# A binder strand, a binder helix and the aspartate between them

An aspartate on a helix of the target is the most distinctive residue of this site: a negative charge that the binder's strand and helix can both reach. The target is the Activator of Hsp90 ATPase homologue 1/2-like C-terminal domain-containing protein from Methylobacterium. Every structure and every binding outcome here is computed, and none has been measured.

Target sequence: MSEPAAVEIVRVYQASCATLFRAWTRPETLRRWLAPGNTIVVSAEADPWTGGRFRIEFEDGDGVRHVFAGRYLDVSPNRRLVMTWTYDGPARLLCGEESQLTVTFDPAGADATELRLTHARIGSAEAADAYARDWPTCLDKLRGALQ

Starting binder sequence: MLRGYIKLKVLFKDNSRIVQIVPFSGKTREEVERLLFRMLKRYLKKKNVKKIEVEFKEEEEKR

The predicted pose of the binder on its target:
Amino acid sequence: MSEPAAVEIVRVYQASCATLFRAWTRPETLRRWLAPGNTIVVSAEADPWTGGRFRIEFEDGDGVRHVFAGRYLDVSPNRRLVMTWTYDGPARLLCGEESQLTVTFDPAGADATELRLTHARIGSAEAADAYARDWPTCLDKLRGALQ
Amino acid sequence: MLRGYIKLKVLFKDNSRIVQIVPFSGKTREEVERLLFRMLKRYLKKKNVKKIEVEFKEEEEKR
Repeated sequence: MSEPAAVEIVRVYQASCATLFRAWTRPETLRRWLAPGNTIVVSAEADPWTGGRFRIEFEDGDGVRHVFAGRYLDVSPNRRLVMTWTYDGPARLLCGEESQLTVTFDPAGADATELRLTHARIGSAEAADAYARDWPTCLDKLRGALQ
Repeated sequence: MLRGYIKLKVLFKDNSRIVQIVPFSGKTREEVERLLFRMLKRYLKKKNVKKIEVEFKEEEEKR
């Protein structure tokens, strides 16, 4: 099997590390942003500690359900999250293989944070391209969820 | 059949960036070319892109 594909995104947000960390770990906030494009979160669960689980269920415009799910492998408060990542839904190219998501939060001046998202061990070039398309749309919504 | 990787780095005008790393093996040249074009196509129409860098590396298999 060839080496897995990866996507890395870096952005600066006008929020503290603690605020961004909460947005990635609290179900109430996750419901506002962690679904791509025009899709909408219908359920969010997160137990943000090592071995804890997370699950995001979202719905597209045709009413079809999609699920992101996994477990936290490392939780460093306000600084870093590492989690496994799976997808179940109609986008079959994303199904089956477990990948790994790492998110870091580093201060970038007063009330600003550099967020680095690394999605690694993606099982195909096509899946990586889909994540490269979709992650930016989620991360745009994240800006609104921090207010 | 080819083995190697494509690394695509896109820098946006707001200084955010995305990096996409795609290894390949057992691919024809035509398959690799289609993959590269599909990766690039998303960014060629975007008005907020400042710079695109592509690294294409083909690994030699010799015995």

That aspartate is target D129. In the starting model, binder Q20 hydrogen-bonds to it, while R38 and R42, on the binder's first helix, form salt bridges with it. R42 also packs on target R133.

The rest of the contact runs along the binder's second strand. The backbones of R17, V19 and I21 hydrogen-bond with target V10, E8 and A6, so the two chains pair as neighbouring strands. Between them, I18 packs on target V7, I9 and A132, and V22 packs on A125. At one end S16 meets target R11; at the other, P23 packs on E3, P4 and A5.

Each mutant below is compared with the working design, meaning the best design so far.

## D14N and I18L

Problem: Does the pair D14N and I18L favour binding or disfavour it? D14 sits in a loop, I18 in the middle of the second strand.

Solution: Disfavours it, according to the prediction, so the starting binder remains the working design. I18 packs on target V7, I9 and A132, but L18 keeps only I9. D14 has no steady contact, and N14 merely grazes target R143. The lost nonpolar contact probably contributes, though the two mutations can't be separated here.

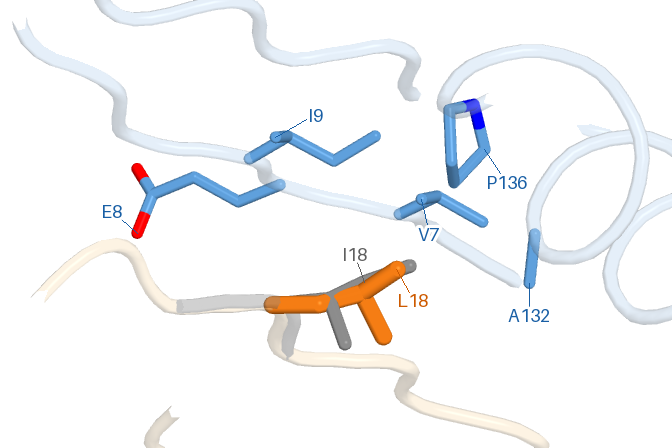
Close-up of I18L near target V7, I9, A132 and P136, with the old side chain gray, the new one orange and the target's residues blue. The close-ups each come from a single predicted structure, whose polar contacts are dashed; the text counts only contacts that most of the models share.

## R17F and V19W

Problem: Is predicted binding better after R17F and V19W, or not? Both residues lie on the second strand, and both changes bring in a large aromatic side chain.

Solution: Not. It's far worse, and the working design is unchanged. The contacts don't explain so large a drop. F17 keeps the backbone hydrogen bond with target V10 and the packing on it, and it removes a positive charge that sat close to target R116. W19 keeps its backbone bond with target E8 and adds packing there. What the model dislikes about this pair is not visible in the interface.

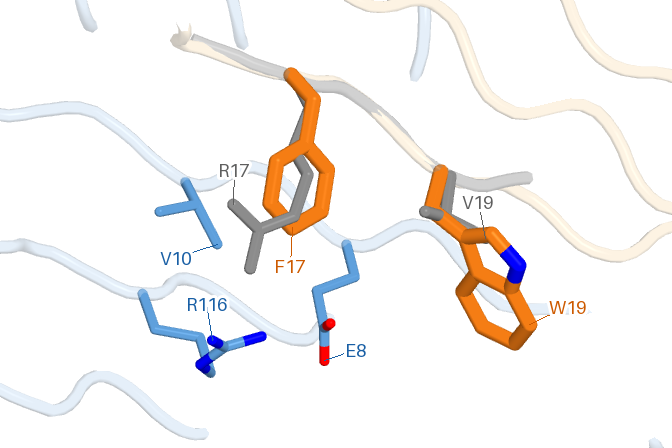
Close-up of R17F and V19W beside target E8, V10 and R116.

## P23S and R38Q

Problem: Would the P23S and R38Q mutant be preferred over the working design for engaging the target? P23 is at the end of the second strand, R38 on the helix.

Solution: No; neither is predicted to bind better, and the working design stays. P23 packs on target E3, P4 and A5. S23 keeps only E3, but its side chain hydrogen-bonds to that residue's backbone. R38 loses its packing on target E126 and its salt bridge with D129, which Q38 only brushes. Q20 also loses its packing on A132. The new hydrogen bond may offset some of this, but a paired test can't show how much.

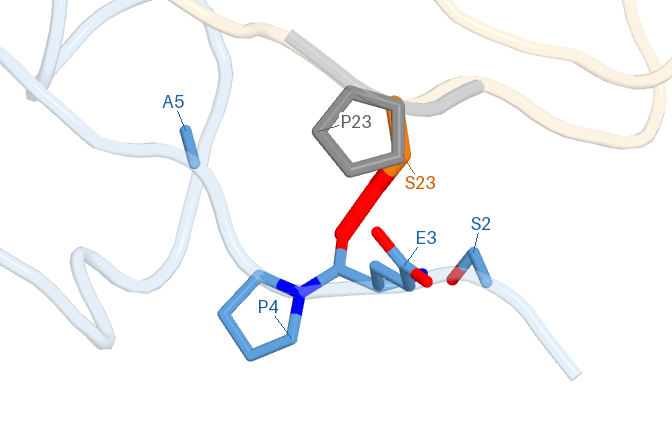
Close-up of P23S near target E3, P4 and A5.

## I18L and Q20A

Problem: Does the pair I18L and Q20A favour binding or disfavour it? I18L returns, this time with a neighbour on the same strand cut back to alanine.

Solution: Favours it, the model predicts, and this mutant becomes the working design. L18 packs on target I9, A132 and P136, giving up V7. Q20 had a hydrogen bond to D129 and packing on A132, whereas A20 makes only light contact with A6, V7 and A132. Elsewhere, K27 forms a salt bridge with target E126, L35 packs on D129, and the side chain of Y43 hydrogen-bonds to the backbone of A132. R42 loses its hydrogen bond to the backbone of D129 but keeps the salt bridge. The small alanine may let the surfaces settle closer, but the credit belongs to the pair.

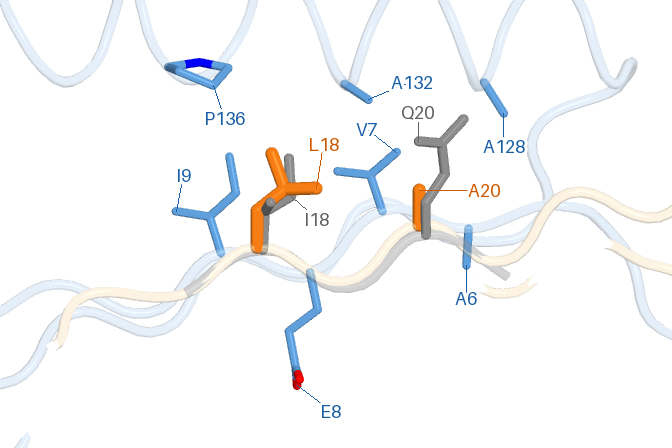
Close-up of I18L and Q20A near target V7, I9, A132 and P136.

## A20L and I21T

Problem: Is predicted binding better after A20L and I21T, or not? One mutation enlarges a nonpolar residue on the second strand; the other makes its neighbour more polar.

Solution: Not better; about unchanged, so the working design stays. L20 packs on target A128, D129 and A132, where A20 had only light contacts. T21 keeps the backbone hydrogen bond with A6. Other contacts shift: L18 loses P136, K27 loses its salt bridge with E126, and L35 trades D129 for A125. The gains and losses plausibly cancel.

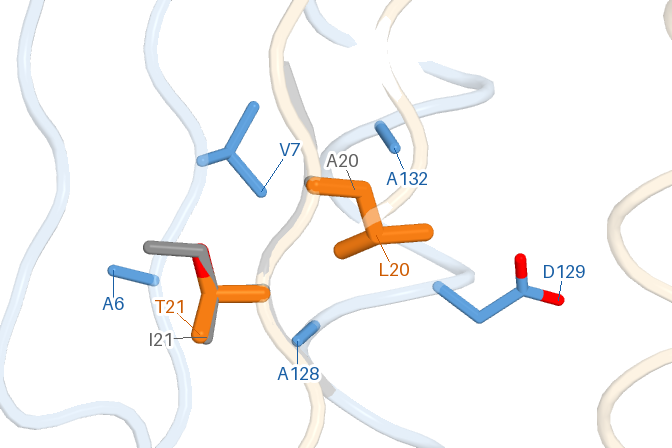
Close-up of A20L and I21T near target A6, A128, D129 and A132.

## I21Y

Problem: Would the I21Y mutant be preferred over the working design for engaging the target? The mutation puts an aromatic ring with a polar tip on the second strand.

Solution: Yes, it is predicted to bind better, and it becomes the working design. I21 contributes a backbone hydrogen bond with target A6. Y21 keeps that bond and adds side-chain packing on E3 and P4. Aromatic rings pack well against proline, which is a likely reason for the gain. As the only mutation, I21Y earns the credit itself.

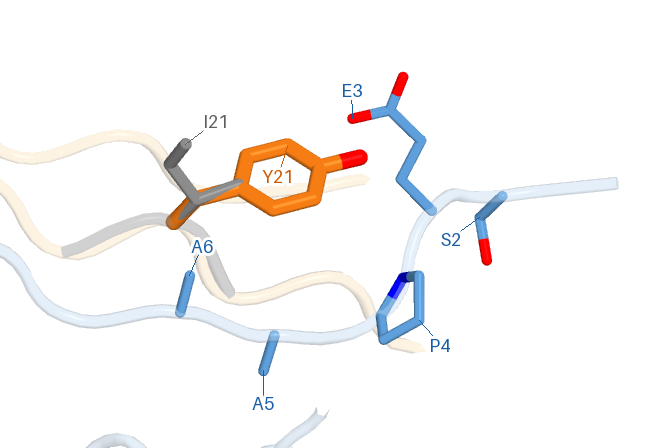
Close-up of I21Y beside target E3, P4 and A6.

## V19T

Problem: Does V19T favour binding or disfavour it? Threonine is close to valine in size but carries a hydroxyl group.

Solution: Neither, it seems, from the prediction, and the working design is kept. V19 and T19 both pair with target E8 through a backbone hydrogen bond, and neither side chain adds a listed contact. With so similar a size and the same bond, a level result is unsurprising.

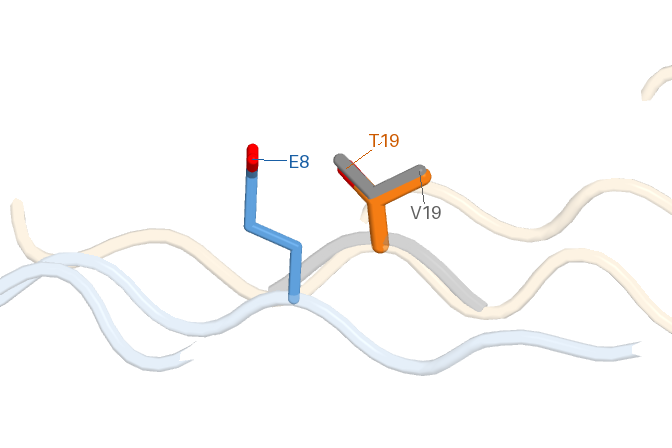
Close-up of V19T beside target E8.

## A20F and R42W

Problem: Is predicted binding better after A20F and R42W, or not? One aromatic residue goes onto the strand, the other onto the helix.

Solution: Not. It's worse, and the working design stays. F20 gains packing on target A128, D129 and A132. W42 still packs on R133, but the salt bridge between R42 and D129 is gone. L35 also loses its packing on D129, and R38 now lies close to R133, a like charge. Losing a charge pair is a reasonable suspect, though A20F may share the blame.

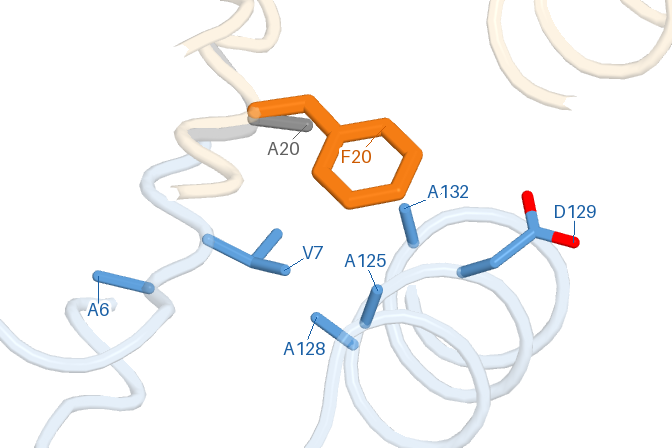
Close-up of A20F near target A128, D129 and A132.

## R38K

Problem: Would the R38K mutant be preferred over the working design for engaging the target? The mutation swaps one positively charged side chain on the helix for another.

Solution: No; neither is predicted to bind better, and the working design remains. R38 has a salt bridge with target D129, and K38 has one too. The preserved charge probably accounts for the level result.

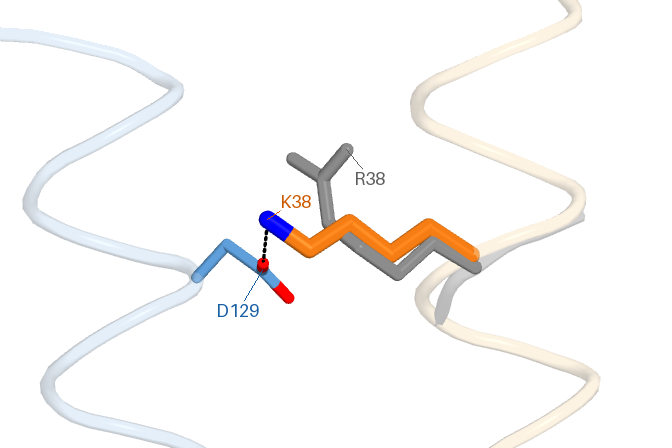
Close-up of R38K beside target D129.

## S16I and R38D

Problem: Does the pair S16I and R38D favour binding or disfavour it? S16 is near the start of the second strand; R38D reverses a charge on the helix.

Solution: Disfavours it strongly, by prediction, so the working design is kept. The binder is also modelled in a different pose, which makes contact-by-contact comparison less certain. S16 packs on target R11, while I16 packs on I9 and P136. R38 loses its salt bridge with D129, and D38 has no steady contact. An aspartate facing an aspartate would repel, which may help push the binder out of place, but S16I came along too.

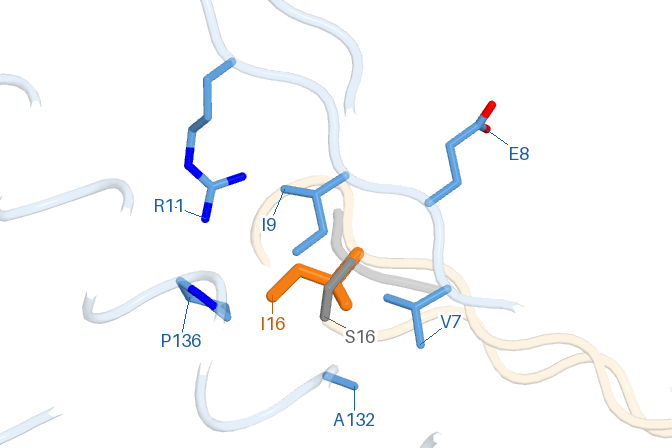
Close-up of S16I with the old binder laid onto the new pose, near target I9, R11 and P136.

## S16D and L18V

Problem: Is predicted binding better after S16D and L18V, or not? The first mutation adds a negative charge, and the second trims a nonpolar side chain.

Solution: Not. It's worse, and the working design is unchanged. D16 still packs on target R11 and forms salt bridges with R11 and R143. However, the working design's salt bridge between D14 and R143 disappears. V18 keeps I9 but loses A132 and P136, and Y43 loses its hydrogen bond to the backbone of A132. The shorter valine probably fills this nonpolar patch less well, and the added charge pairs do not make up the difference.

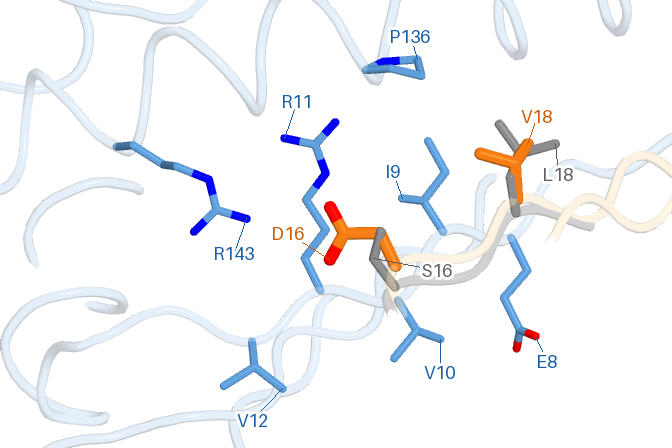
Close-up of L18V and S16D near target I9, R11, P136 and R143.

## P23D

Problem: Would the P23D mutant be preferred over the working design for engaging the target? A rigid, nonpolar residue at the end of the strand becomes an acid.

Solution: No, the working design is predicted to bind far better, and it stays. P23 packs on target P4 and A5, but D23 packs on E3 instead. Y21 loses its contact with P4. V22 gains A5 and the binder's M39 gains D129, without rescuing the result. Placing a negative charge against E3 is a likely part of the problem.

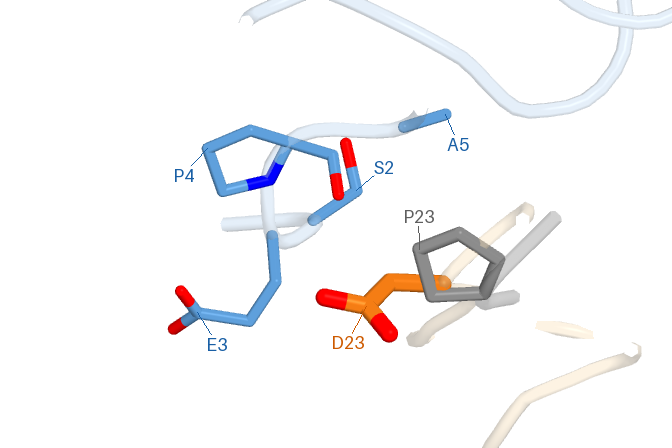
Close-up of P23D near target E3, P4 and A5.

## L35R

Problem: Does L35R favour binding or disfavour it? This mutation gives the helix another positive charge.

Solution: Disfavours it, on the model's estimate, so the working design holds. L35 packs on target D129. R35 packs on A125 and E126 instead and forms a salt bridge with E126, but K27 loses its own salt bridge with that residue. One charge pair seems to replace another, leaving little net gain.

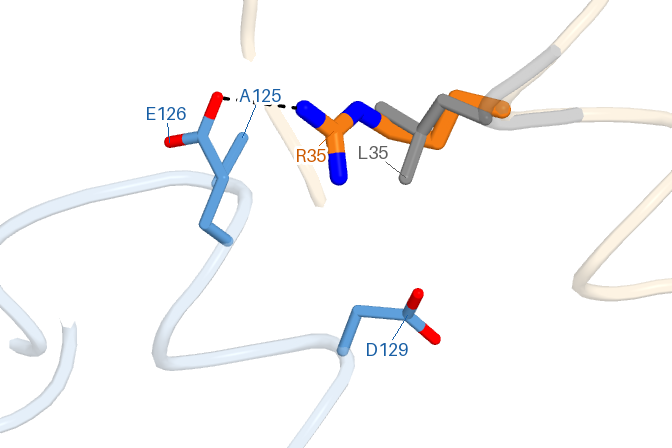
Close-up of L35R near target A125, E126 and D129.

## R38Y

Problem: Is predicted binding better after R38Y, or not? The helix position gets an aromatic ring in place of a positive charge.

Solution: Not. It's worse, and the working design is kept. R38 has a salt bridge with target D129, while Y38 only skims that residue. Tyrosine is normally uncharged, so it can't replace the lost charge pair, which is the probable cause.

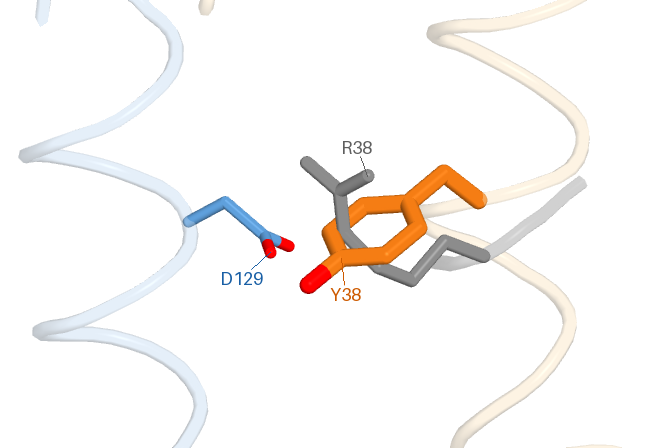
Close-up of R38Y beside target D129.

## P23M

Problem: Would the P23M mutant be preferred over the working design for engaging the target? Methionine is also nonpolar, but longer and more flexible than proline.

Solution: No, the working design is predicted to bind far better, and it remains in place. M23 still packs on target P4 but loses A5. The larger change is next door, where Y21 loses its packing on both E3 and P4. The longer side chain may crowd the tyrosine out.

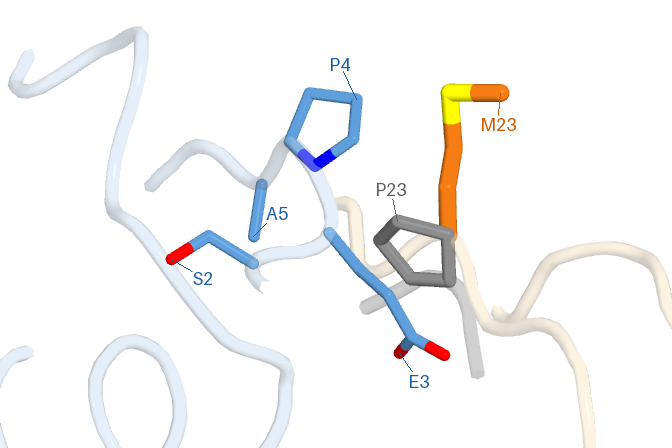
Close-up of P23M near target E3, P4 and A5.

## V22W and L35N

Problem: Does the pair V22W and L35N favour binding or disfavour it? The strand residue grows much larger, and the helix residue becomes polar.

Solution: Disfavours it strongly, the prediction says, and the working design stays. W22 packs on target A125, just as V22 does. N35 has only a faint contact with E126, where L35 packs on D129. That loss looks too small to explain the whole drop, and the contacts offer nothing more.

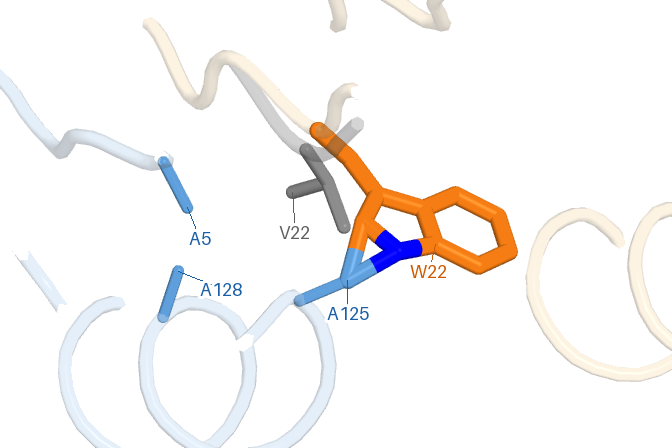
Close-up of V22W near target A5, A125 and A128.

## L18R and Y21W

Problem: Is predicted binding better after L18R and Y21W, or not? One mutation puts a charge on the strand; the other exchanges one aromatic residue for another.

Solution: Not. It's far worse, and the working design is retained. The model can't place this mutant reliably, so there are no new contacts to interpret. In the working design, L18 packs on target I9, A132 and P136, and Y21 packs on E3 and P4. A charged arginine suits that first, nonpolar setting poorly, but the share due to Y21W is unknown.

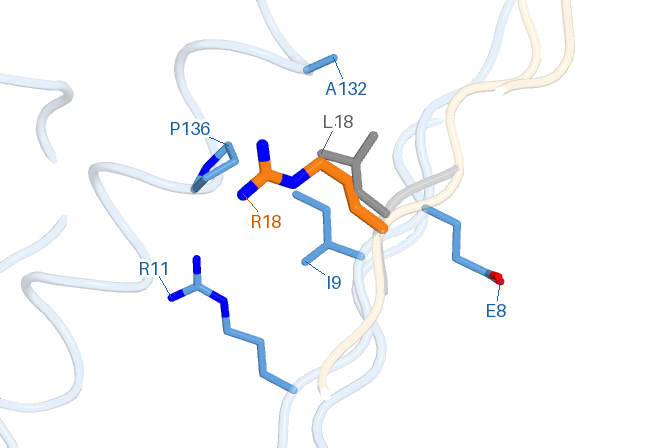
Close-up of L18R near target I9, R11, A132 and P136.

## P23W

Problem: Would the P23W mutant be preferred over the working design for engaging the target? The end of the strand now receives the bulkiest natural side chain.

Solution: No, the working design is predicted to bind far better. W23 packs on target E3 and P4 but gives up A5. Y21 loses P4, D14 loses its salt bridge with R143, and L35 loses D129. The tryptophan's size probably disturbs its neighbours more than its own contacts repay.

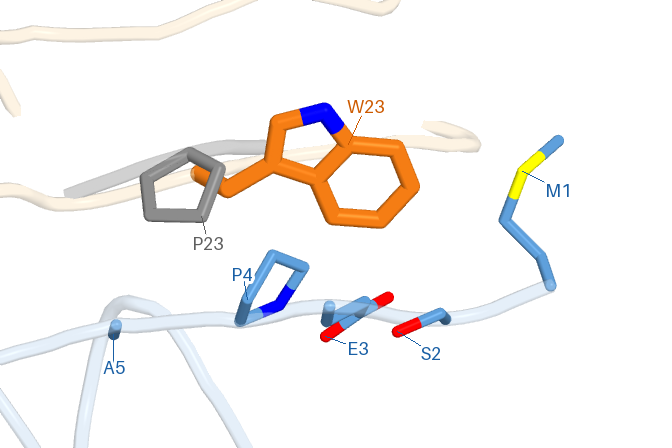
Close-up of P23W near target E3, P4 and A5.

## The resulting design

The best design overall is the starting binder with I18L, Q20A and I21Y. It is predicted to bind better than the start, and its modelled interface is confident.

Final binder sequence: MLRGYIKLKVLFKDNSRLVAYVPFSGKTREEVERLLFRMLKRYLKKKNVKKIEVEFKEEEEKR

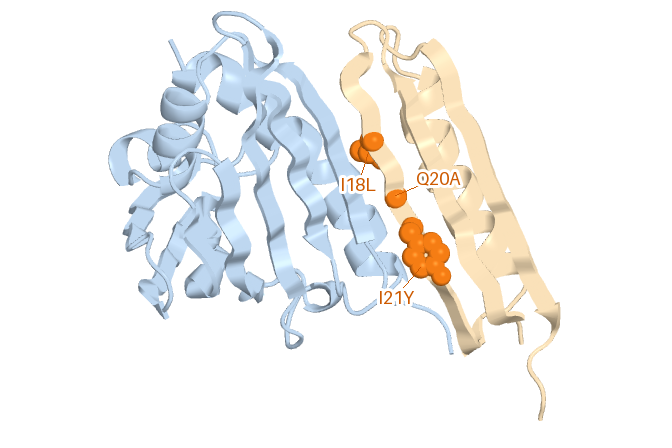
The whole final complex, with the target pale blue, the binder pale orange and the side chains that differ from the start shown as orange spheres.

## What this target wants from a binder

The predictions favour a strand that pairs with target A6, E8 and V10 through its backbone, at binder positions 21, 19 and 17. Position 19 tolerates valine or threonine; tryptophan there was tried only beside R17F, in a pair that did badly.

Position 18 should be nonpolar and long enough to reach I9, A132 and P136. Leucine does this in the final design, but its benefit was never isolated, and it also appeared in a losing pair. Valine and arginine each featured in losing pairs as well. At position 20, small alanine works, and larger nonpolar residues brought more contacts without a predicted gain.

Position 21 gives the clearest lesson: tyrosine suits E3 and P4. Beside it, position 23 is best left as proline. Aspartate, methionine and tryptophan each cost a great deal alone, and each took packing away from Y21. Serine was neutral, but only alongside R38Q and before the tyrosine was present.

On the helix, the predictions favour a positive charge at position 38 facing D129. Arginine and lysine serve equally, while tyrosine is worse. Glutamine passed without loss in that same early pair, so the need may depend on the surrounding design. R42 offers D129 a second positive charge, though its value was tested only together with A20F. Leucine at position 35 is preferred to arginine.

Above all, avoid putting acids near E3 or D129, and avoid judging a mutation by its own contacts alone. Several mutants gained contacts at the changed residue and were still predicted to bind worse, often as neighbouring contacts disappeared.